# Design review: a minibinder against a RelE/ParE family toxin

The binder covered a surface formed by the target's N-terminal strand and the two helices that follow it. Aromatic and aliphatic side chains lay across this face, with several acidic residues along the helices. The target was a type II toxin-antitoxin system RelE/ParE family toxin from Bacteroidota, possibly a single domain of the full protein.

Target sequence: MKVIWTKQAQIDYDLNIEYLLSEWSEKVAMNFINQVSLTIELLLINPYLYQQSDYQDIRKAFITKHISLFYKPETERIVLIRFWNNSSPTEDLSI

Starting minibinder, 63 residues: SKRRRAYAKAIKEVRRGVDFEEFLSLLRRLIGDDDDDEELEKKASKFYFAVKKNLKNYDFLNN

Predicted complex (target, then binder):
């Protein structure tokens, strides 16, 4: 089972860490980083653990109460689509 | 803050493959606290290895 990071997910990861460091704290940023690791481990055990999103074949995992991971389970791999700040306007979400 | 921006910049370099010594050296240079802060090294280690764990054994799309 492979984990694939899309370009958008890589960008989101960096920007979310930067945001958490700038607007919150080092502790909040560290918690996000640790929760990403835990969430991916759960997905490797059960790729269908989290519910479908509004987007076909894309599921939504909660990383923290403020940040979600959109991902797509596929044969032999899990594709990380993007990390989304739940406070951001929904019309800005592009998947 | 200067410290938080230093971490944000240095963490991006972990994806580019810098090792812990390079990561720590970059943090020290950006923060301006020289080599005398043991608490900086402890926190830097926690950040570095947490990010490495997220990135290890995974493929990335670069296109």
């Amino acid at each position: 089972m492979k984990v694939i990071w899309t370009k958008q997910a890589q960008i989101d990861y960096d920007l979310n860490i930067e945001y958490l460091l700038s607007e919150w704290s080092e502790k909040v940023a560290m918690n996000f980083i640790n929760q990403v690791s835990l969430t991916i481990e759960l997905l490797l055990i059960n790729p269908y653990l989290y519910q479908q999103s509004d987007y076909q074949d894309i599921r939504k995992a909660f990383i923290t109460k403020h940040i979600s991971l959109f991902y797509k389970p596929e044969t032999e791999r899990i594709v990380l689509i993007r990390f989304w700040n739940n406070s951001s306007p929904t019309e800005d979400l592009s998947i | 803050s200067k410290r938080r921006r230093a971490y944000a910049k240095a963490i991006k370099e972990v994806r580019r493959g810098v090792d812990f010594e390079e990561f720590l050296s970059l943090l020290r240079r950006l923060i301006g606290d020289d080599d005398d802060d043991e608490e900086l090294e402890k926190k830097a280690s926690k950040f570095y290895f947490a990010v490495k764990k997220n990135l290890k054994n995974y493929d990335f799309l670069n296109n």

At the start, the binder's first helix ran along the target from Gln10 to Glu26. Its third helix lay against target Tyr13, Met30 and Ile33, and a short binder strand paired with the target strand at Trp5.

The complexes were all modelled, and every binding outcome is a prediction drawn from them, not a measurement. Each step made substitutions in the parent, meaning the best binder up to that point.

## Step 1: R4F and Y7K

Binder Arg4 rested against target Leu21 and hydrogen-bonded to the Trp24 backbone, while binder Tyr7 touched target Leu21 and Glu26. Against the parent, the pair was predicted to be far worse and was dropped. The binder could not be placed reliably, so there were no new contacts to explain the loss.

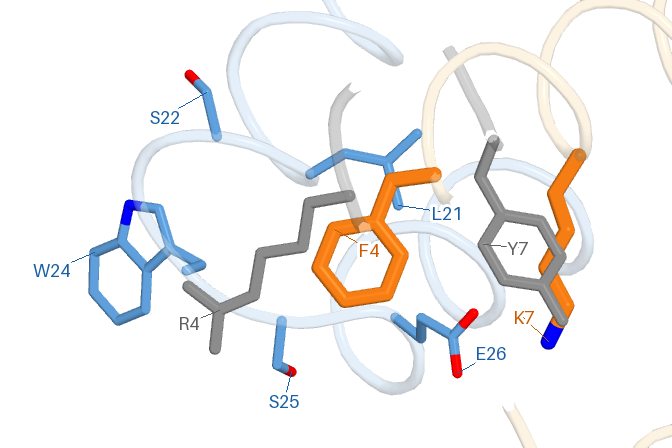
R4F and Y7K near target Leu21, Trp24 and Glu26, with old side chains in gray, new ones in orange and target residues in blue. The close-ups each come from a single predicted structure, whose polar contacts are dashed; the description keeps to bonds found in a majority of the models.

## Step 2: R4N and V51W

Binder Arg4 met target Leu21 and Trp24, and binder Val51 touched target Ile33. On evaluation, this binder was predicted to bind about as strongly as the parent, which was retained.

Binder Asn4 hydrogen-bonded to the target backbone at Trp24 and Glu26. Binder Trp51 reached target Tyr13, Asp14 and Ile17, but binder Ile11, Lys12 and Arg15 lost contacts in that area. The large ring may have replaced first-helix contacts instead of adding to them.

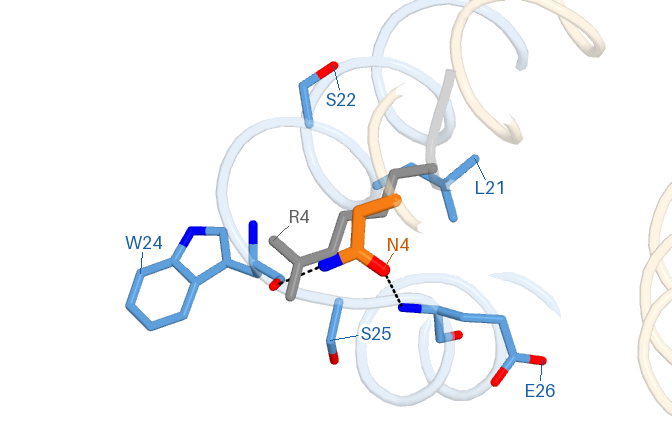
R4N beside target Leu21, Trp24, Ser25 and Glu26.

## Step 3: V51F and K53M

Binder Val51 and Lys53 lay against target Ile33 and Ser37, respectively. All told, the variant was predicted to bind the target far more weakly, and it was set aside.

Binder Phe51 contacted target Tyr13 and Ile17 instead of Ile33, while binder Met53 found no lasting partner. First-helix contacts shifted as well. Since tryptophan had been tolerated at position 51, bulk alone seemed an unlikely explanation.

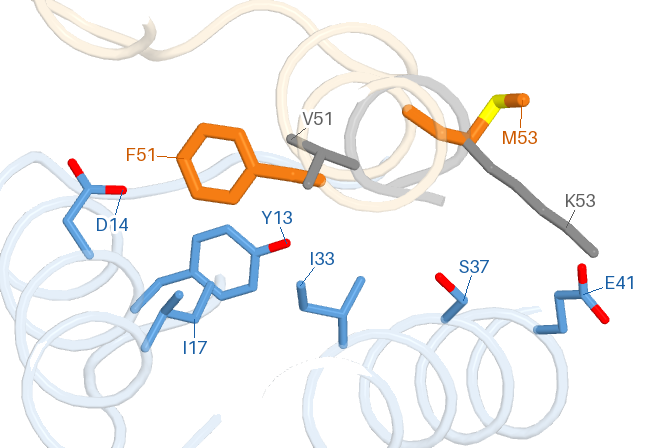
V51F and K53M with target Tyr13, Ile17, Ile33 and Ser37.

## Step 4: K46E and N54T

Binder Lys46 only grazed target Met30. Binder Asn54, further along the third helix, touched target Tyr13 and Val36 and hydrogen-bonded to Tyr13 and the backbone of Ile33 and Ser37. Relative to the parent, the prediction was better, and both substitutions were carried forward.

Binder Thr54 kept the bond to target Ile33 and nestled among Trp5, Tyr13, Val36 and Ser37. Its compact, methyl-bearing side chain plausibly suited this partly nonpolar site. Binder Glu46 remained peripheral, though a contribution from it could not be excluded.

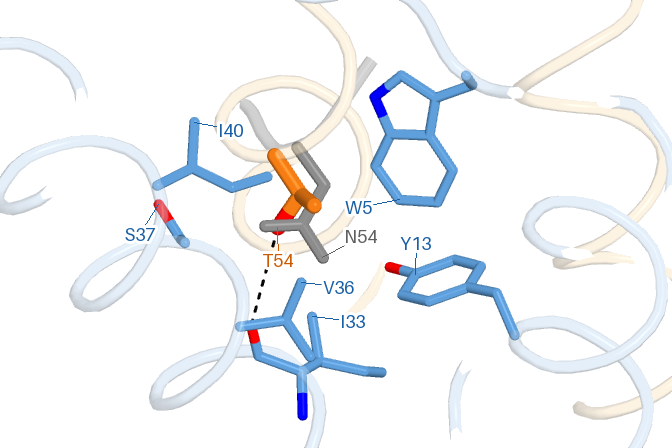
N54T among target Trp5, Tyr13, Ile33, Val36 and Ser37.

## Step 5: R4V and A8Y

Binder Arg4 contacted target Leu21 and the Trp24 backbone, and binder Ala8 sat against target Glu18. This binder was expected to bind far more weakly than the parent and was discarded.

Binder Val4 touched target Leu21 and Ser22 but offered no side-chain hydrogen bond. Binder Tyr8 spread over target Asp14, Leu15 and Glu18, and binder Lys12 lost its contact with that aspartate. Either the missing bond or crowding by the tyrosine could have been responsible.

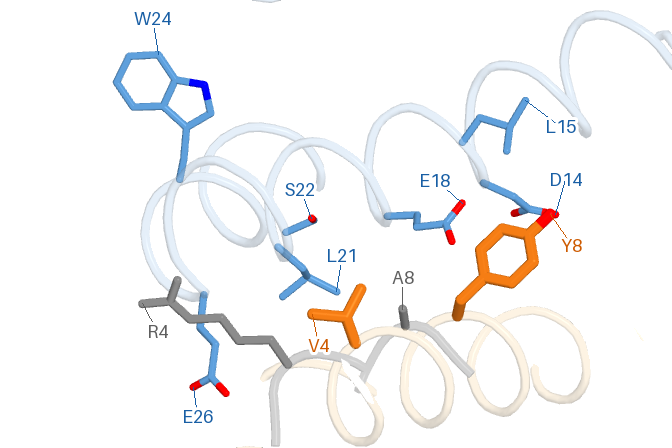
R4V and A8Y along target Asp14, Leu15, Glu18, Leu21 and Ser22.

## Step 6: R3N, R4I, F47K and Y58E

Binder Arg3 formed a salt bridge with target Glu26, and binder Arg4 met target Leu21 and Trp24. Binder Phe47 covered target Glu26, Met30 and Ile33, while binder Tyr58 touched target Trp5. Overall, the variant's computed binding was far weaker, and the parent stayed.

No dependable arrangement of the complex emerged. Putting a lysine charge against the target's methionine and isoleucine was a plausible cause, but the other substitutions also replaced interface residues.

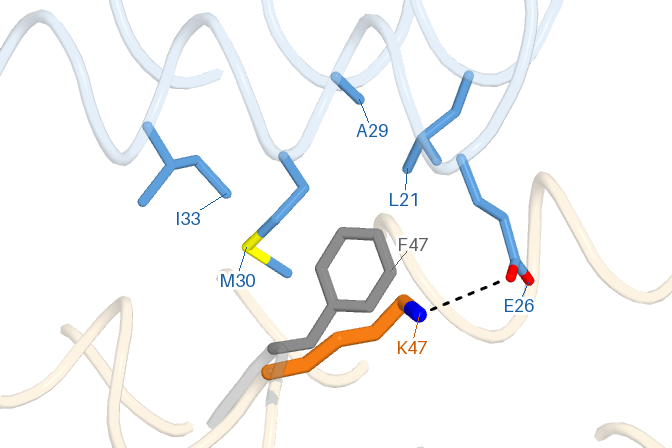
F47K facing target Leu21, Glu26, Ala29, Met30 and Ile33.

## Step 7: K12Y and L61Y

Binder Lys12 lay against target Asp14, and binder Leu61, in the tail, brushed target Gln10. Compared with the parent, the pair was predicted to be worse and was not kept.

Binder Tyr12 still touched target Asp14, while binder Tyr61 merely skimmed target Ile4, Trp5 and Gln10. Removing a positive charge beside an acidic patch may have cost more than either ring returned.

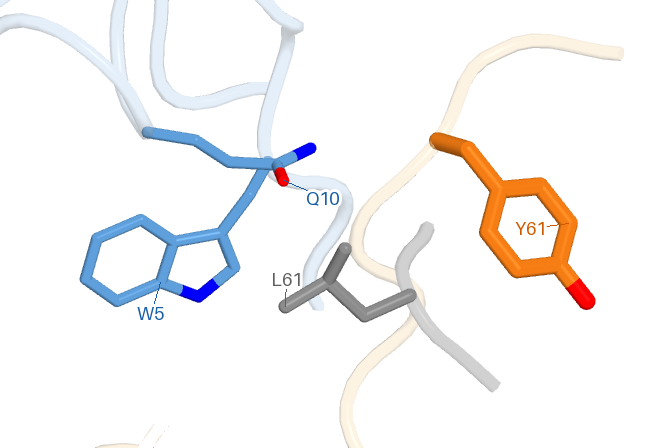
L61Y near target Trp5 and Gln10, with the old binder laid onto the new pose.

## Step 8: A50R and D59N

Binder Ala50 made glancing contact with target Met30, Ile33 and Asn34, and binder Asp59 paired backbone to backbone with target Val3. Once evaluated, this binder was predicted to bind far more weakly than the parent, which remained in place.

Binder Arg50 pressed against the same target helix residues and hydrogen-bonded to Asn34. Binder Asn59 paired with target Val3 and Trp5 and touched Ile4. These added contacts did not explain the loss, although confining a long, charged side chain at position 50 might have been costly.

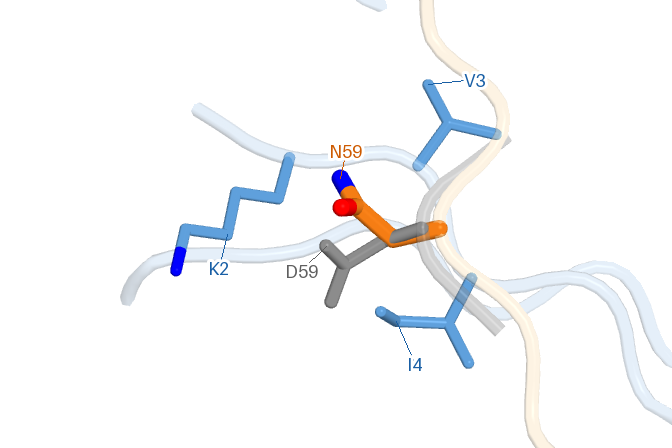
D59N alongside target Lys2, Val3 and Ile4.

## Step 9: R4T, E46F, L55Y and D59W

Binder Arg4 met target Leu21 and Trp24, and binder Glu46 grazed target Met30. Binder Leu55 touched target Trp5, while binder Asp59 paired with target Val3. Taken together, the substitutions left predicted binding about the same, and none was adopted.

Binder Thr4 touched target Leu21 and Ser22, and binder Phe46 stayed marginal. Binder Tyr55 reached target Tyr13 as well as Trp5, and binder Trp59 paired with target Val3 and Trp5. Gains and losses may have cancelled, but binder Arg4 was evidently replaceable in this combination.

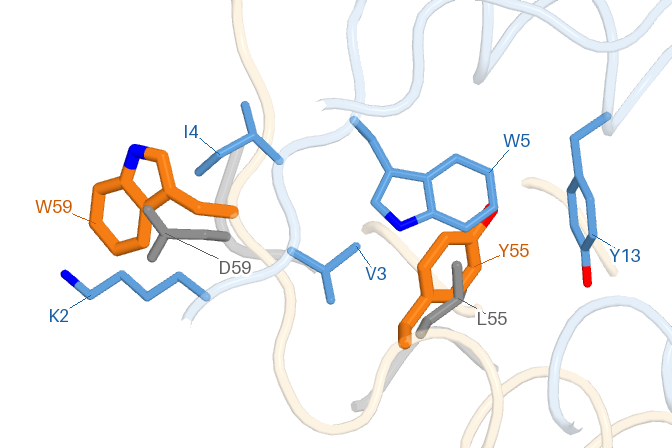
D59W and L55Y with target Val3, Ile4, Trp5 and Tyr13.

## Step 10: T54I and N57M

Binder Thr54 sat among target Trp5, Tyr13, Val36 and Ser37 and bonded to the Ile33 backbone. Binder Asn57, in a loop, lightly touched target Val3. Against the parent, the computed result was far worse, and the pair was rejected.

Binder Ile54 kept the nonpolar contacts but lost target Ser37 and the hydrogen bond, and binder Met57 made no persistent contact. This suggested a preference for a small polar residue at 54, though the loop change could also have mattered.

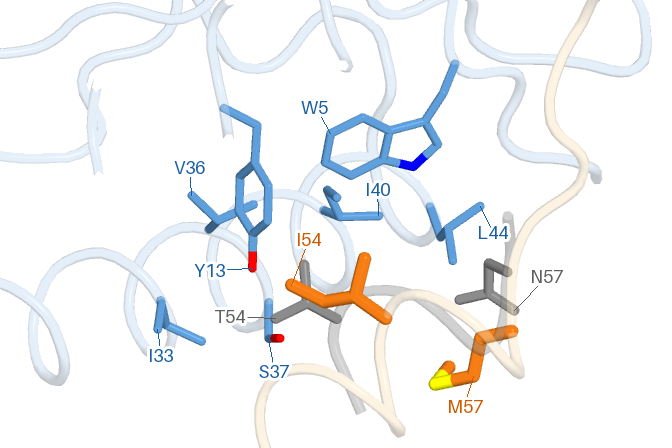
T54I and N57M near target Trp5, Tyr13, Val36, Ser37 and Leu44.

## Step 11: I11L and T54F

Binder Ile11 rested on target Ile17, and binder Thr54 occupied the site between target Trp5, Tyr13 and Val36. This binder was predicted to bind far more weakly than the parent and went no further.

Its position on the target was too uncertain for contacts to be read. Phenylalanine was probably too large for the threonine site, but I11L was not tested separately.

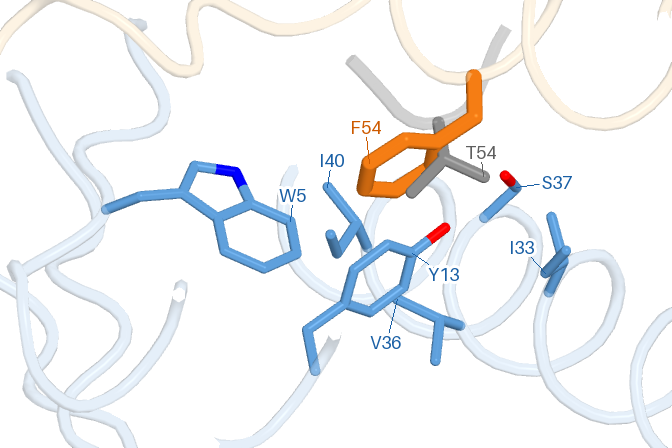
T54F amid target Trp5, Tyr13, Ile33, Val36 and Ile40.

## Step 12: R15K and K53E

Binder Arg15 and Lys53 formed salt bridges with target Asp14 and Glu41, respectively. All told, the variant was expected to bind the target much as before, so the parent was kept.

Binder Lys15 preserved its bridge. Binder Glu53 put a like charge near target Glu41, and the bridge from binder Lys43 to target Glu26 disappeared. Those lost pairings seemed to contribute little, perhaps because water screened them.

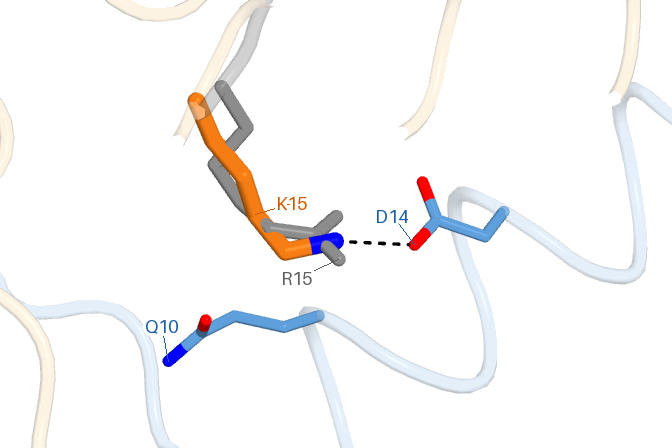
R15K beside target Gln10 and Asp14.

## Step 13: E13A, S45A, E46K and T54N

Binder Glu13 and Ser45 had no consistent target partners, and binder Glu46 grazed target Met30. Binder Thr54 contacted target Trp5, Tyr13, Ile33, Val36 and Ser37. Relative to the parent, this set was predicted to be worse and was dropped.

Binder Asn54 regained its hydrogen bond to target Tyr13 but lacked threonine's contacts with Trp5 and Ser37. The alanines stayed off the interface. Reversing step 4 thus supported the value of its pair, although the alanines could have affected the binder's own fold.

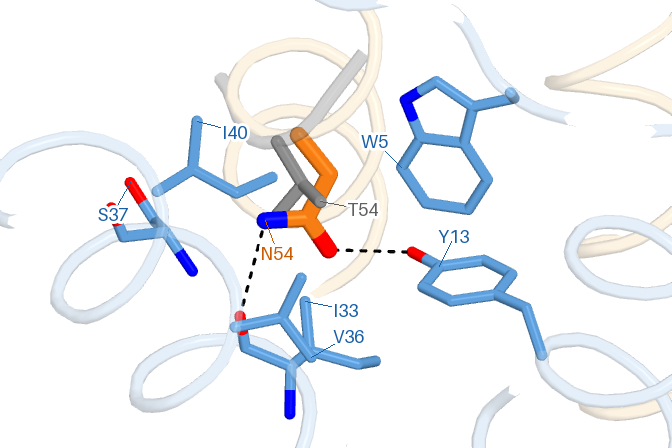
T54N with target Trp5, Tyr13, Ile33, Val36 and Ser37.

## Step 14: K43V and L55F

Binder Lys43 formed a salt bridge with target Glu26, and binder Leu55 lay against target Trp5. On evaluation, this binder was predicted to bind more strongly than the parent and took its place.

Binder Phe55 engaged both target Trp5 and Tyr13, while binder Val43 only brushed target Met30. Binder Arg4 took over from Arg3 in pairing with target Glu26. Binder Thr54 lost its bond to target Ile33 and its contact with Val36, so neither appeared indispensable. Aromatic packing may have helped, but tyrosine had reached the same rings in step 9 without a net gain, and K43V might have shared the credit.

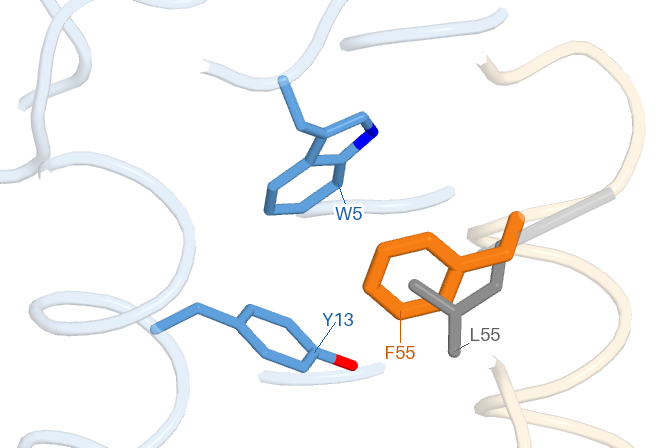
L55F against target Trp5 and Tyr13.

## Step 15: F55W and D59I

Binder Phe55 touched target Trp5 and Tyr13, and binder Asp59 now paired with the backbone of target Val3 and Trp5. Overall, the variant was modelled as binding the target more weakly and was not retained.

Binder Trp55 kept the aromatic neighbours, and binder Ile59 kept the pairing while adding contact with target Lys2 and Ile4. The contacts gave no clear reason for the decline. An oversized ring or the loss of negative charge near target Lys2 might have contributed.

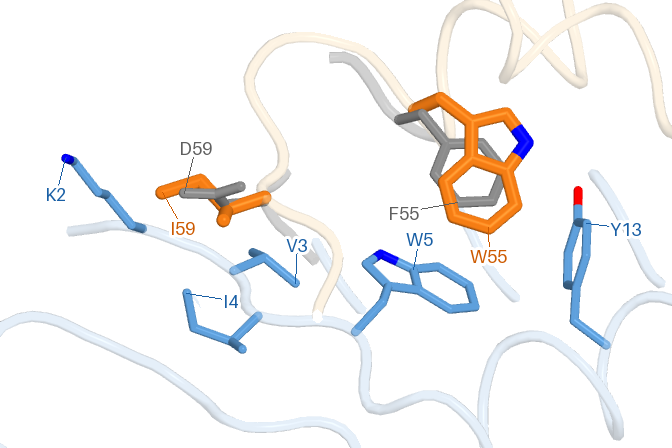
D59I and F55W beside target Lys2, Ile4, Trp5 and Tyr13.

## Step 16: Y7L, Y58A, D59E and L61E

Binder Tyr7 only skimmed target Leu21, and binder Tyr58 rested on target Trp5. Binder Asp59 paired with target Val3 and Trp5, while binder Leu61 touched target Ile4 and Thr6 and shared a backbone bond with Trp5. Against the parent, the prediction was better, and all four substitutions were kept.

Binder Leu7 settled against target Leu21 and Glu26, whereas binder Ala58 made only faint contact. Binder Glu59 preserved the strand pairing and formed a salt bridge with target Lys2, probably helped by its extra length. Binder Glu61 added a hydrogen bond to the target's Lys7 backbone and another from its own backbone to target Gln10. The gain could not be assigned to any one substitution.

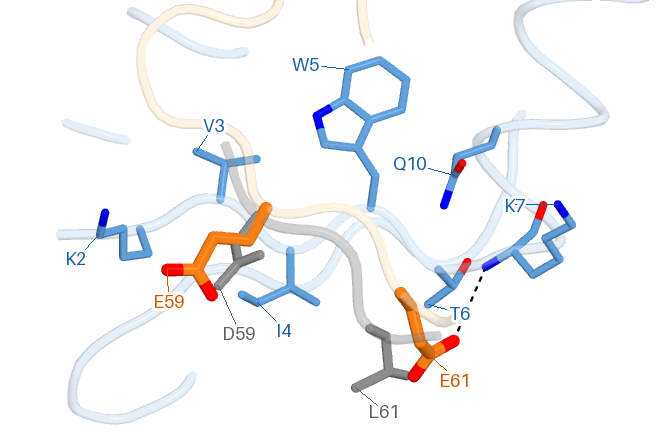
D59E and L61E along target Lys2, Val3, Trp5, Lys7 and Gln10.

## The design with Y7L, K43V, K46E, N54T, L55F, Y58A, D59E and L61E

The best design combined steps 4, 14 and 16. It was predicted to bind far better than the start, and its interface was modelled with confidence.

Final sequence: SKRRRALAKAIKEVRRGVDFEEFLSLLRRLIGDDDDDEELEKVASEFYFAVKKTFKNAEFENN

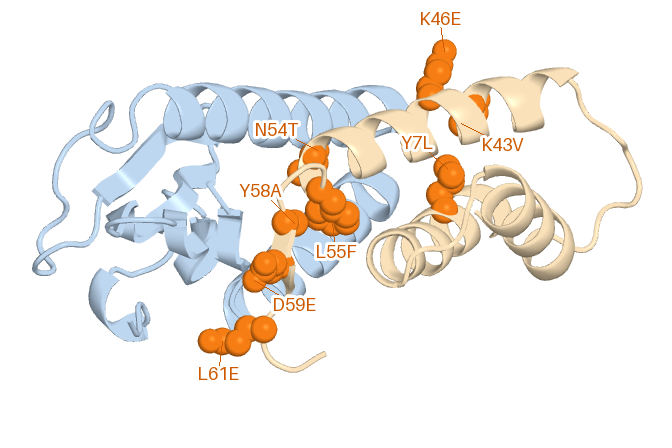
The whole final complex, with the target in pale blue, the binder in pale orange and side chains that differ from the start as orange spheres.

## What the predictions favored

On the binder's third helix, the predictions favored compact Thr54 and aromatic Phe55 against target Trp5 and Tyr13, accompanied by binder Glu46 and Val43. Binder Phe47, Ala50 and Val51 supplied nonpolar cover around target Met30 and Ile33. On the first helix, binder Leu7 and Ile11 met target Leu21 and Ile17, while basic binder residues Arg3, Lys12 and Arg15 faced target Glu26 or Asp14. Along the target strand, the favored arrangement was backbone pairing, with binder Glu59 reaching target Lys2, binder Phe60 against target Trp5, and binder Glu61 adding hydrogen bonds.

Substitutions always came in groups, so the cautions remained inferences. The predictions disfavored binders with isoleucine or phenylalanine at 54, lysine at 47, tryptophan at 55, or large residues replacing the alanines at 8 and 50. At binder position 4, variants with polar side chains held their ground, whereas every variant with a purely hydrophobic one was predicted to bind far more weakly.